Scientist: The target is NADP-dependent mannitol dehydrogenase from Basidiomycota.

Target sequence: MAPGFTISFVNKTIIVTGGNRGIGLAFTRAVAAAGANVAVIYRSAKDAVEVTEKVGKEFGVKTKAYQCDVSNTDIVTKTIQQIDADLGAISGLIANAGVSVVKPATELTHEDFKFVYDVNVFGVFNTCRAVAKLWLQKQQKGSIVVTSSMSSQIINQSSLNGSLTQVFYNSSKAACSNLVKGLAAEWASAGIRVNALSPGYVNTDQTAHMDKKIRDHQASNIPLNRFAQPEEMTGQAILLLSDHATYMTGGEYFIDGGQLIW

Starting nanobody, numbered sequentially along the chain: QVQLVESGGGLVQVGGSLRLSCVVSGSIFDDDTVGWYRQAPGKRREMVADIYYNDRTYYAGSVKGRFTISRDNAKKTSYLQMNNVKPEDTGVYYCRLYNFLSYWGQGTQVTVSS

Structure prediction before any mutation:
């Protein structure tokens, strides 16, 4: 019995930054389920090692957690080199690490800006650059998926609760989405593809604490009338990382339940 | 459920010291930013200090040099060390946890007396 359409990452290594929780963990699990060895990059959460090991055992692949502040160039460079040594040739990156500061604009500080931009903009660039340098040196093709957000294009709001006060997050994701276009253009001749994946509202442990009235109202502004599950982000990421997406580069792919078109 | 509980408030003499604590449950904590805010009677709530996951800090001008924010990730706790307190430091002090959402504690009263 022949299978239908399948995507396999057997004997490939995929890096997932922020891959230990939320949408990042869904990415980690999805690429592992497709047969990839997975390097999870995390900042400080102590459970990241245990979570990563559980994924490797569950799917029968090699996994390892690497503590690395993506905004630190030297640490990122060393970490990418160590991943290559530990897990084998890197074929893909999901640059998913991100942070936000929810404050009114009149209360935001320059330190809030540095915090958000160091991770969401420079950290994404830094990680992409480190992986691309390795690929260019080896004359190896590869695929990068950057987690942006629908907030790169629209502002989260409702008539019930007003605007979500995260102007540095929103602007950093717009910078992220544009960064993807520039990197895609520069690296296309080397066979390195770079694409953005832009989630809408997703049910995570953090959104589970949202006021039900507000959550239901936000969901009503989405054509599919619900928040996504983290796993619903993974199909597009798997496709973009695969050899079935060889003509896809420089794109931004929204997984937002249709929210942007309303 | 994310919960924040402040403690350590009370009466303190001008020029004295006091340490506030904020214990967080229901969150990983390690990657979150912790802020301290205060509200004097009849005034708007104002930012006092922030601490980020990498221990970088920010202080309002009115407390810089006198207050120190810190965190202990193992205990999921932030501290605000208040030194050389002044009458204008009187108010209810709130801790705030934020990342992609924002959470507040119940507050703890600090009263500075001569």
């Amino acid at each position: 019995m022949a299978p239908g359409f399948t995507i396999s990452f057997v004997n490939k290594t995929i890096i997932v930054t922020g891959g230990n929780r939320g949408i990042g963990l869904a990415f980690t699990r999805a690429v592992a389920a497709a047969g990839a060895n997975v390097a999870v990059i995390y900042r400080s959460a102590k459970d990241a090692v245990e979570v990563t090991e559980k994924v490797g055992k569950e799917f029968g692949v090699k996994t390892k957690a690497y503590q690395c502040d993506v905004s630190n160039t030297d640490i990122v460079t060393k970490t990418i080199q160590q991943i290559d040594a530990d897990l084998g040739a890197i074929s893909g990156l999901i640059a998913n690490a991100g942070v936000s500061v929810v404050k009114p604009a009149t209360e935001l500080t320059h330190e809030d800006f540095k915090f958000v931009y160091d991770v969401n903009v420079f950290g994404v660039f830094n990680t992409c650059r480190a992986v691309a340098k390795l690929w260019l040196q080896k004359q190896q093709k590869g695929s990068i998926v950057v987690t942006s957000s629908m907030s790169s294009q629209i502002i989260n709001q409702s008539s019930l609760n007003g605007s979500l006060t995260q102007v540095f997050y929103n602007s950093s994701k717009a910078a992220c989405s544009n960064l993807v276009k520039g990197l895609a253009a520069e690296w296309a001749s080397a066979g390195i593809r770079v694409n953005a994946l832009s989630p809408g509202y997703v049910n995570t442990d953090q959104t589970a604490h949202m006021d039900k009235k507000i959550r239901d109202h936000q969901a009503s502004n989405i054509p599919l009338n619900r928040f996504a599950q983290p796993e619903e982000m993974t199909g597009q990421a798997i496709l973009l990382l695969s050899d079935h997406a060889t003509y896809m580069t420089g794109g931004e792919y929204f997984i937002d339940g249709g929210q942007l078109i309303w | 459920q994310v919960q924040l509980v402040e403690s350590g408030g009370g009466l303190v003499q001008v020029g004295g010291s006091l340490r506030l604590s904020c214990v967080v449950s229901g969150s990983i904590f390690d990657d979150d930013t912790v802020g301290w805010y205060r509200q004097a009677p009849g005034k708007r709530r104002e930012m006092v200090a922030d601490i980020y996951y990498n221990d970088r800090t920010y202080y309002a001008g009115s407390v810089k040099g006198r207050f120190t924010i810190s965190r202990d990730n193992a205990k999921k706790t932030s501290y605000l060390q208040m030194n050389n307190v002044k009458p204008e430091d009187t108010g209810v002090y709130y801790c705030r946890l934020y990342n992609f959402l924002s959470y507040w504690g119940q507050g703890t009263q600090v009263t500075v007396s001569s």

Colleague: All structures and effects here are computed rather than measured, with each effect drawn from comparing predicted interfaces.

Scientist: What happens with Y52F in CDR2 and F100I in CDR3?

Colleague: The pair is predicted to weaken binding greatly, leaving no reliable pose. Y52 hydrogen-bonds to the target's D112, which phenylalanine's side chain cannot do. F100 rests against the target's V99, S100, Y169 and Q206, where isoleucine may fit poorly. Either loss could be responsible.

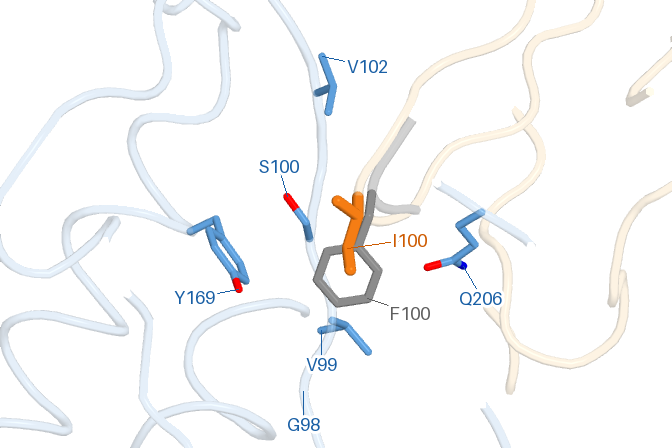
F100I near the target's V99, Y169 and Q206, with the old side chain gray, the new one orange and target residues blue. The close-ups each come from a single predicted structure, whose polar contacts are dashed; some don't hold up in repeat predictions, and the text doesn't count them.

Scientist: And D30N with D31S, in CDR1?

Colleague: The predicted effect is strongly negative, and the placement becomes uncertain. D30 lies against the target's S44 and A45, while D31 forms salt bridges with its R21 and R43. Removing both negative charges beside those arginines is a plausible cause.

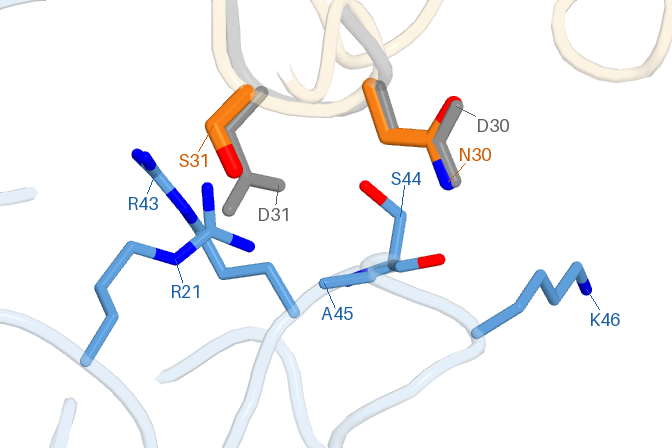
D30N and D31S, overlaid on the earlier pose, near the target's R21, R43 and S44.

Scientist: How about Y58S in CDR2?

Colleague: It is predicted to be tolerated, with no real gain, so the working design stays. Tyrosine touches the target's T109 and E111, whereas serine keeps only E111, and the binder's Y52 loses its packing against the target's D112. The ring at 58 seems dispensable.

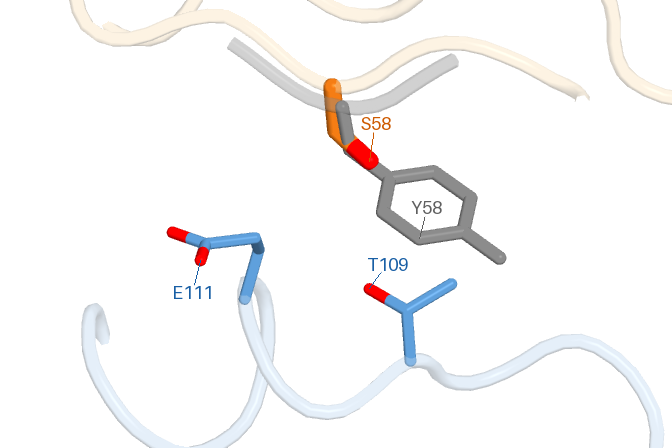
Y58S beside the target's T109 and E111.

Scientist: What does D30K with Y52G do?

Colleague: This variant is predicted to be very damaging, with no dependable pose. Lysine brings positive charge toward the target's arginines. Glycine removes the ring that lies against the target's E111, D112 and F115, along with its hydroxyl. The two effects cannot be separated.

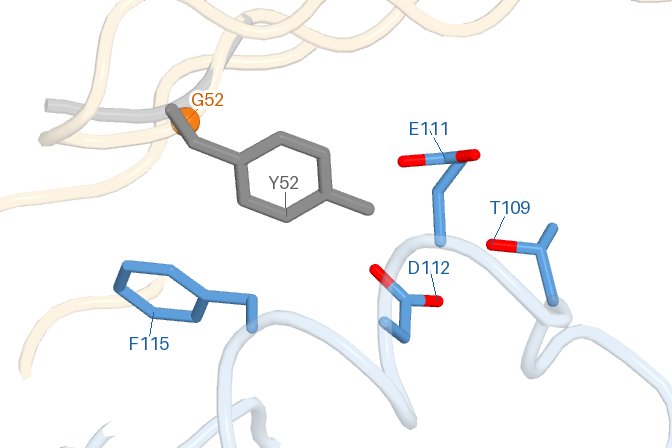
Y52G, overlaid on the earlier pose, with the target's E111, D112 and F115.

Scientist: What about I28Y in CDR1?

Colleague: It is predicted to strengthen binding and joins the working design. Isoleucine touches the target's R21 and A45. Tyrosine gives up A45 but keeps R21 and hydrogen-bonds to the target's D205, so its longer reach and polar tip probably help.

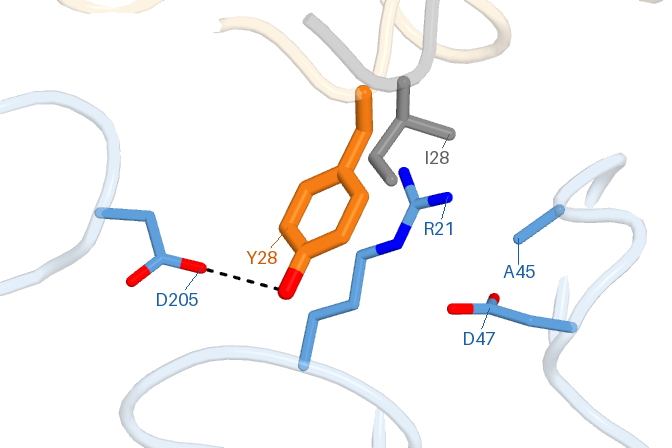
I28Y among the target's R21, A45 and D205.

Scientist: Suppose that design takes D31W and F100S.

Colleague: Predicted binding weakens sharply, and no clear pose emerges. Tryptophan cannot replace D31's salt bridges to the target's R21 and R43, and serine offers little of F100's surface to the target's V99 and Y169. Either could be costly.

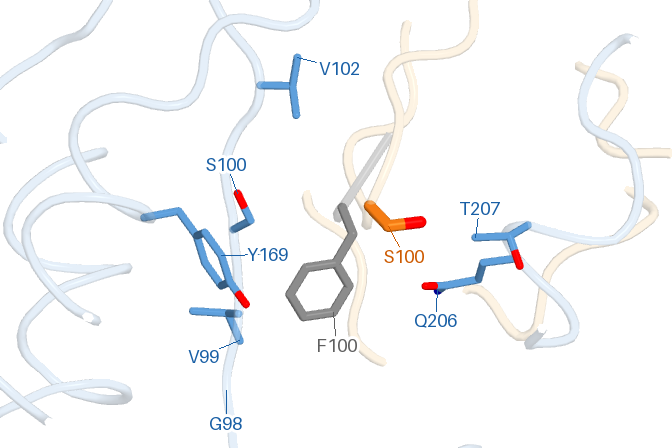
F100S, overlaid on the earlier pose, near the target's V99, S100 and Y169.

Scientist: And D30I with D50N in CDR2?

Colleague: Together they are predicted to be highly damaging, leaving the pose unresolved. Isoleucine puts a nonpolar group where D30 hydrogen-bonds with the target's S44 and K46 backbone. Asparagine removes D50's possible repulsion with the target's D112, but also its salt bridge to the target's K103.

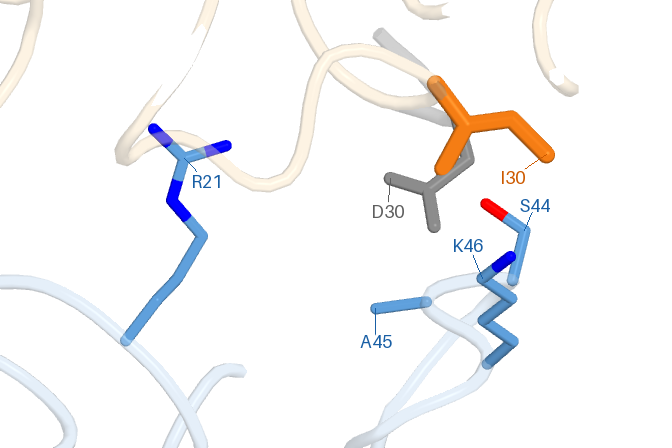
D30I beside the target's R21, S44, A45 and K46.

Scientist: What does F100Y do alone?

Colleague: Its predicted effect is strongly negative, with no trustworthy pose. Only a hydroxyl is added to the ring that sits against the target's V99, S100 and Y169. I infer a snug site that suits phenylalanine's shape, which would also fit the failed variants carrying isoleucine and serine.

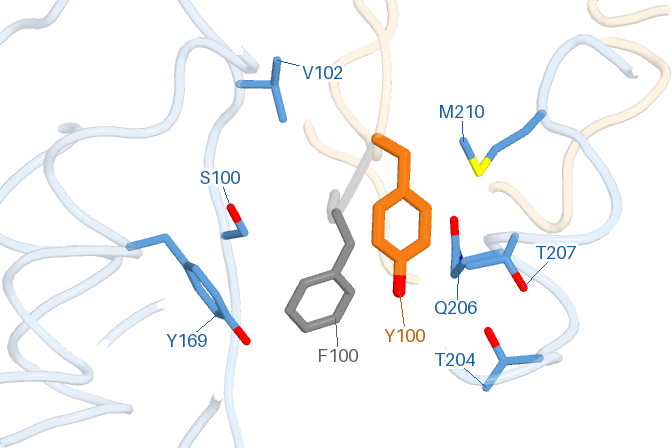
F100Y near the target's S100, Y169 and Q206.

Scientist: How do D50G and N99D, in CDR3, fare?

Colleague: They are predicted to weaken binding severely, and the binder has no settled position. Glycine forfeits the salt bridge to the target's K103. N99 only grazes the target's S100, V101, V102 and Q206, where an aspartate might lack a charge partner.

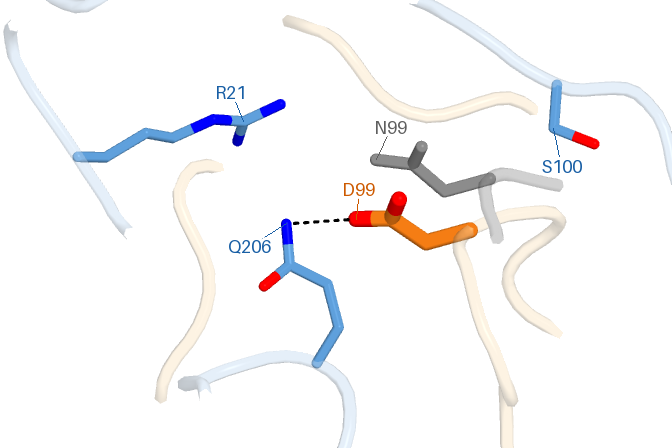
N99D near the target's R21, S100 and Q206.

Scientist: And D50E with F100A?

Colleague: The predicted effect is again very negative, without a credible pose. Glutamate keeps the charge that pairs with the target's K103 but lengthens the side chain, while alanine removes the ring from the target's V99 and Y169. With F100 changed too, glutamate itself cannot be judged.

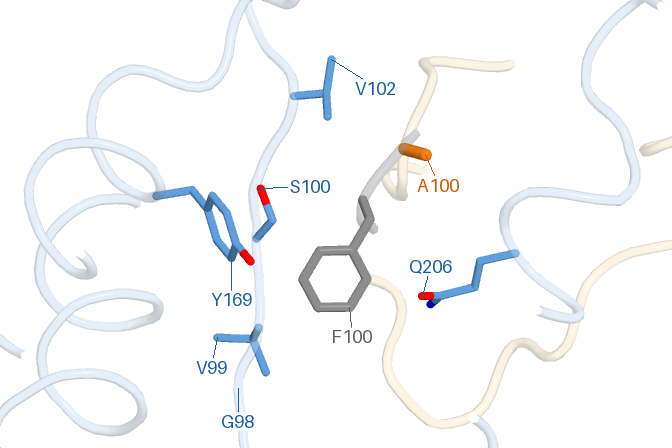
F100A near the target's V99, S100 and Y169.

Scientist: What about D32F in CDR1?

Colleague: Predicted binding is essentially unchanged, and the mutation is not kept. Both side chains merely brush the target's Q206. The binder's Y53 gains contact with the target's V99, while D31 loses packing on the target's R43 and a hydrogen bond to its S44. These shifts may cancel.

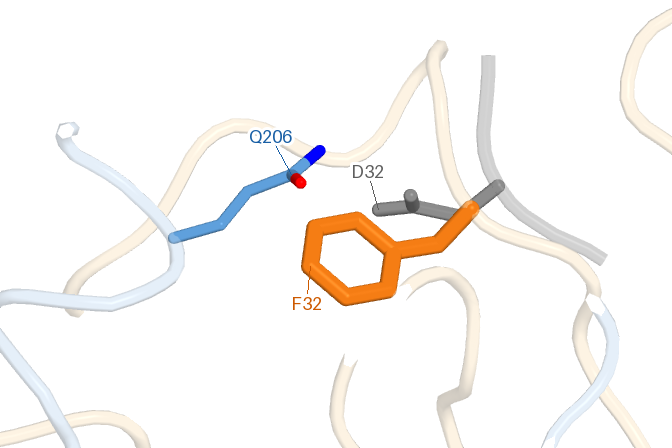
D32F beside the target's Q206.

Scientist: What follows from Y28I with Y98R in CDR3?

Colleague: That variant is predicted to be very damaging and has no reliable pose. Y28I gives up the hydrogen bond to the target's D205, but the starting design docks with isoleucine, which points toward Y98R. Y98 lies against the target's V101 and K103, and that lysine may repel arginine.

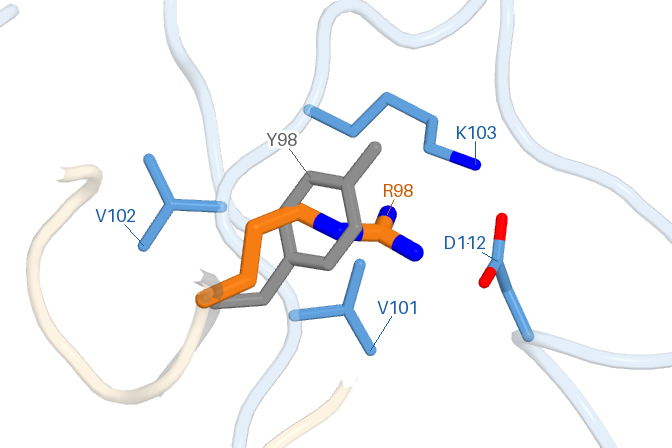
Y98R near the target's V101, K103 and D112.

Scientist: And D31E with Y98T?

Colleague: The pair is predicted to strengthen binding greatly, and both enter the working design. E31 keeps the salt bridges to the target's R21 and R43, though it loses packing on R43 and the bond to S44. T98 leaves the target's K103, still touches its V101 and hydrogen-bonds to its V102 backbone. The binder's N99 gains a bond to the target's S100 backbone, while D30 loses its bond to the target's K46. A smaller residue may let CDR3 settle closer, but neither mutation is isolated.

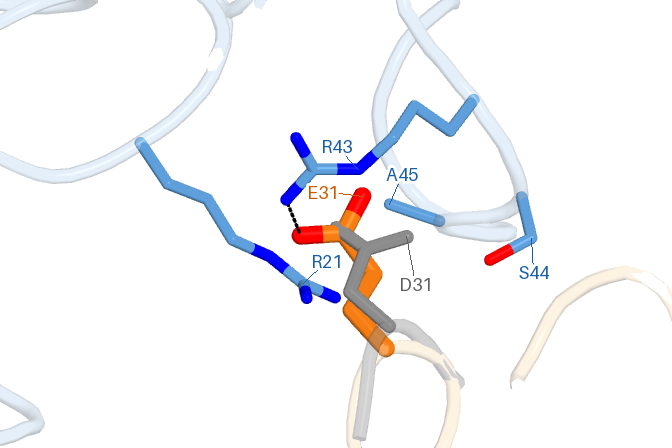
D31E with the target's R21, R43 and S44.

Scientist: How about Y53S in CDR2 with L101M in CDR3?

Colleague: This is predicted to be advantageous, so both carry forward. Y53 lies against the target's R43 and F115. Serine instead hydrogen-bonds to R43 through both side chain and backbone, and the binder's N54 takes up the F115 contact. Flexible methionine settles against the target's M210, which leucine only skims. Either change could supply the gain.

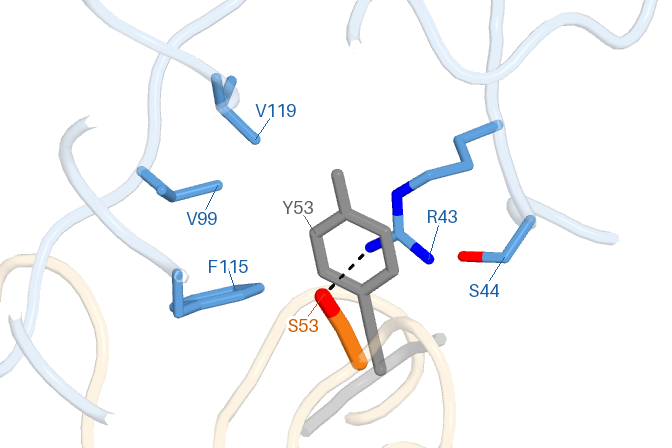
Y53S near the target's R43 and F115.

Scientist: What do D32Y, Y58N and, in CDR3, R96F do together?

Colleague: The predicted effect is positive, and all three are kept. Y32 just reaches the target's Q206, where aspartate has no lasting contact. N58 trades packing on the target's T109 for a hydrogen bond and still touches its E111. F96 loses arginine's bond to the target's V102 backbone but stays against its K103, perhaps relieving repulsion between positive charges. The binder's D30 also gains hydrogen bonds to the target's S44 and A45, and F100 gains one to its Q206. The credit cannot be divided.

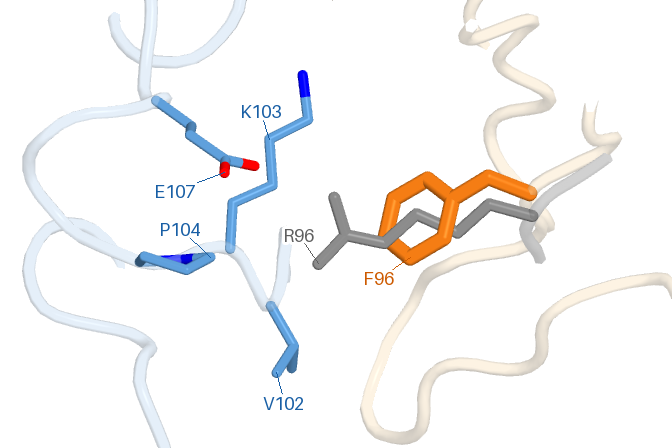
R96F near the target's V102, K103 and E107.

Scientist: Which design comes out best overall?

Colleague: This last one, with I28Y, D31E, D32Y, Y53S, Y58N, R96F, Y98T and L101M. It has a confidently modelled interface and is predicted to bind far more strongly than the start.

Final sequence: QVQLVESGGGLVQVGGSLRLSCVVSGSYFDEYTVGWYRQAPGKRREMVADIYSNDRTNYAGSVKGRFTISRDNAKKTSYLQMNNVKPEDTGVYYCFLTNFMSYWGQGTQVTVSS

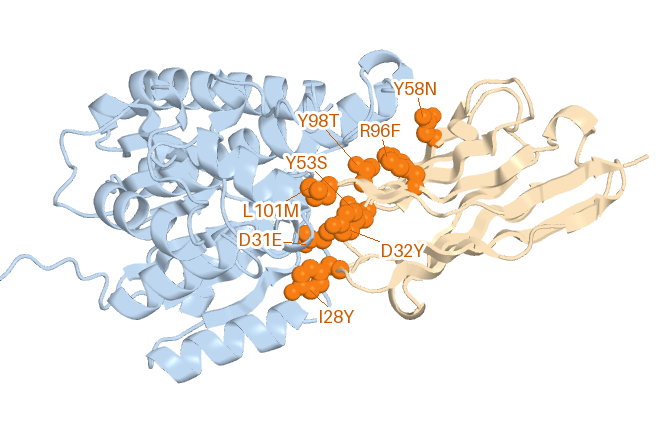
The final complex, with the target pale blue, the binder pale orange and side chains that differ from the start as orange spheres.

Scientist: So what does this target want from a binder?

Colleague: The predictions favor acidic residues at binder positions 30 and 31, facing the target's arginine patch, and tyrosine at 28, reaching its R21 and D205. In CDR2, the favored design keeps D50 for the target's K103, Y52 for its D112 and F115, and R56 for its E111 and D118, with a small polar residue at 53 bonding to its R43. In CDR3, the predictions favor phenylalanine at 100, with T98 and N99 bonding to the target's backbone. Positions 32 and 58 appear permissive.

They disfavor even an added hydroxyl on F100 and, probably, positive charge at 98. Losing the acids at 30, 31 or 50, or the tyrosine at 52, also looks risky, though that evidence comes only from paired mutations.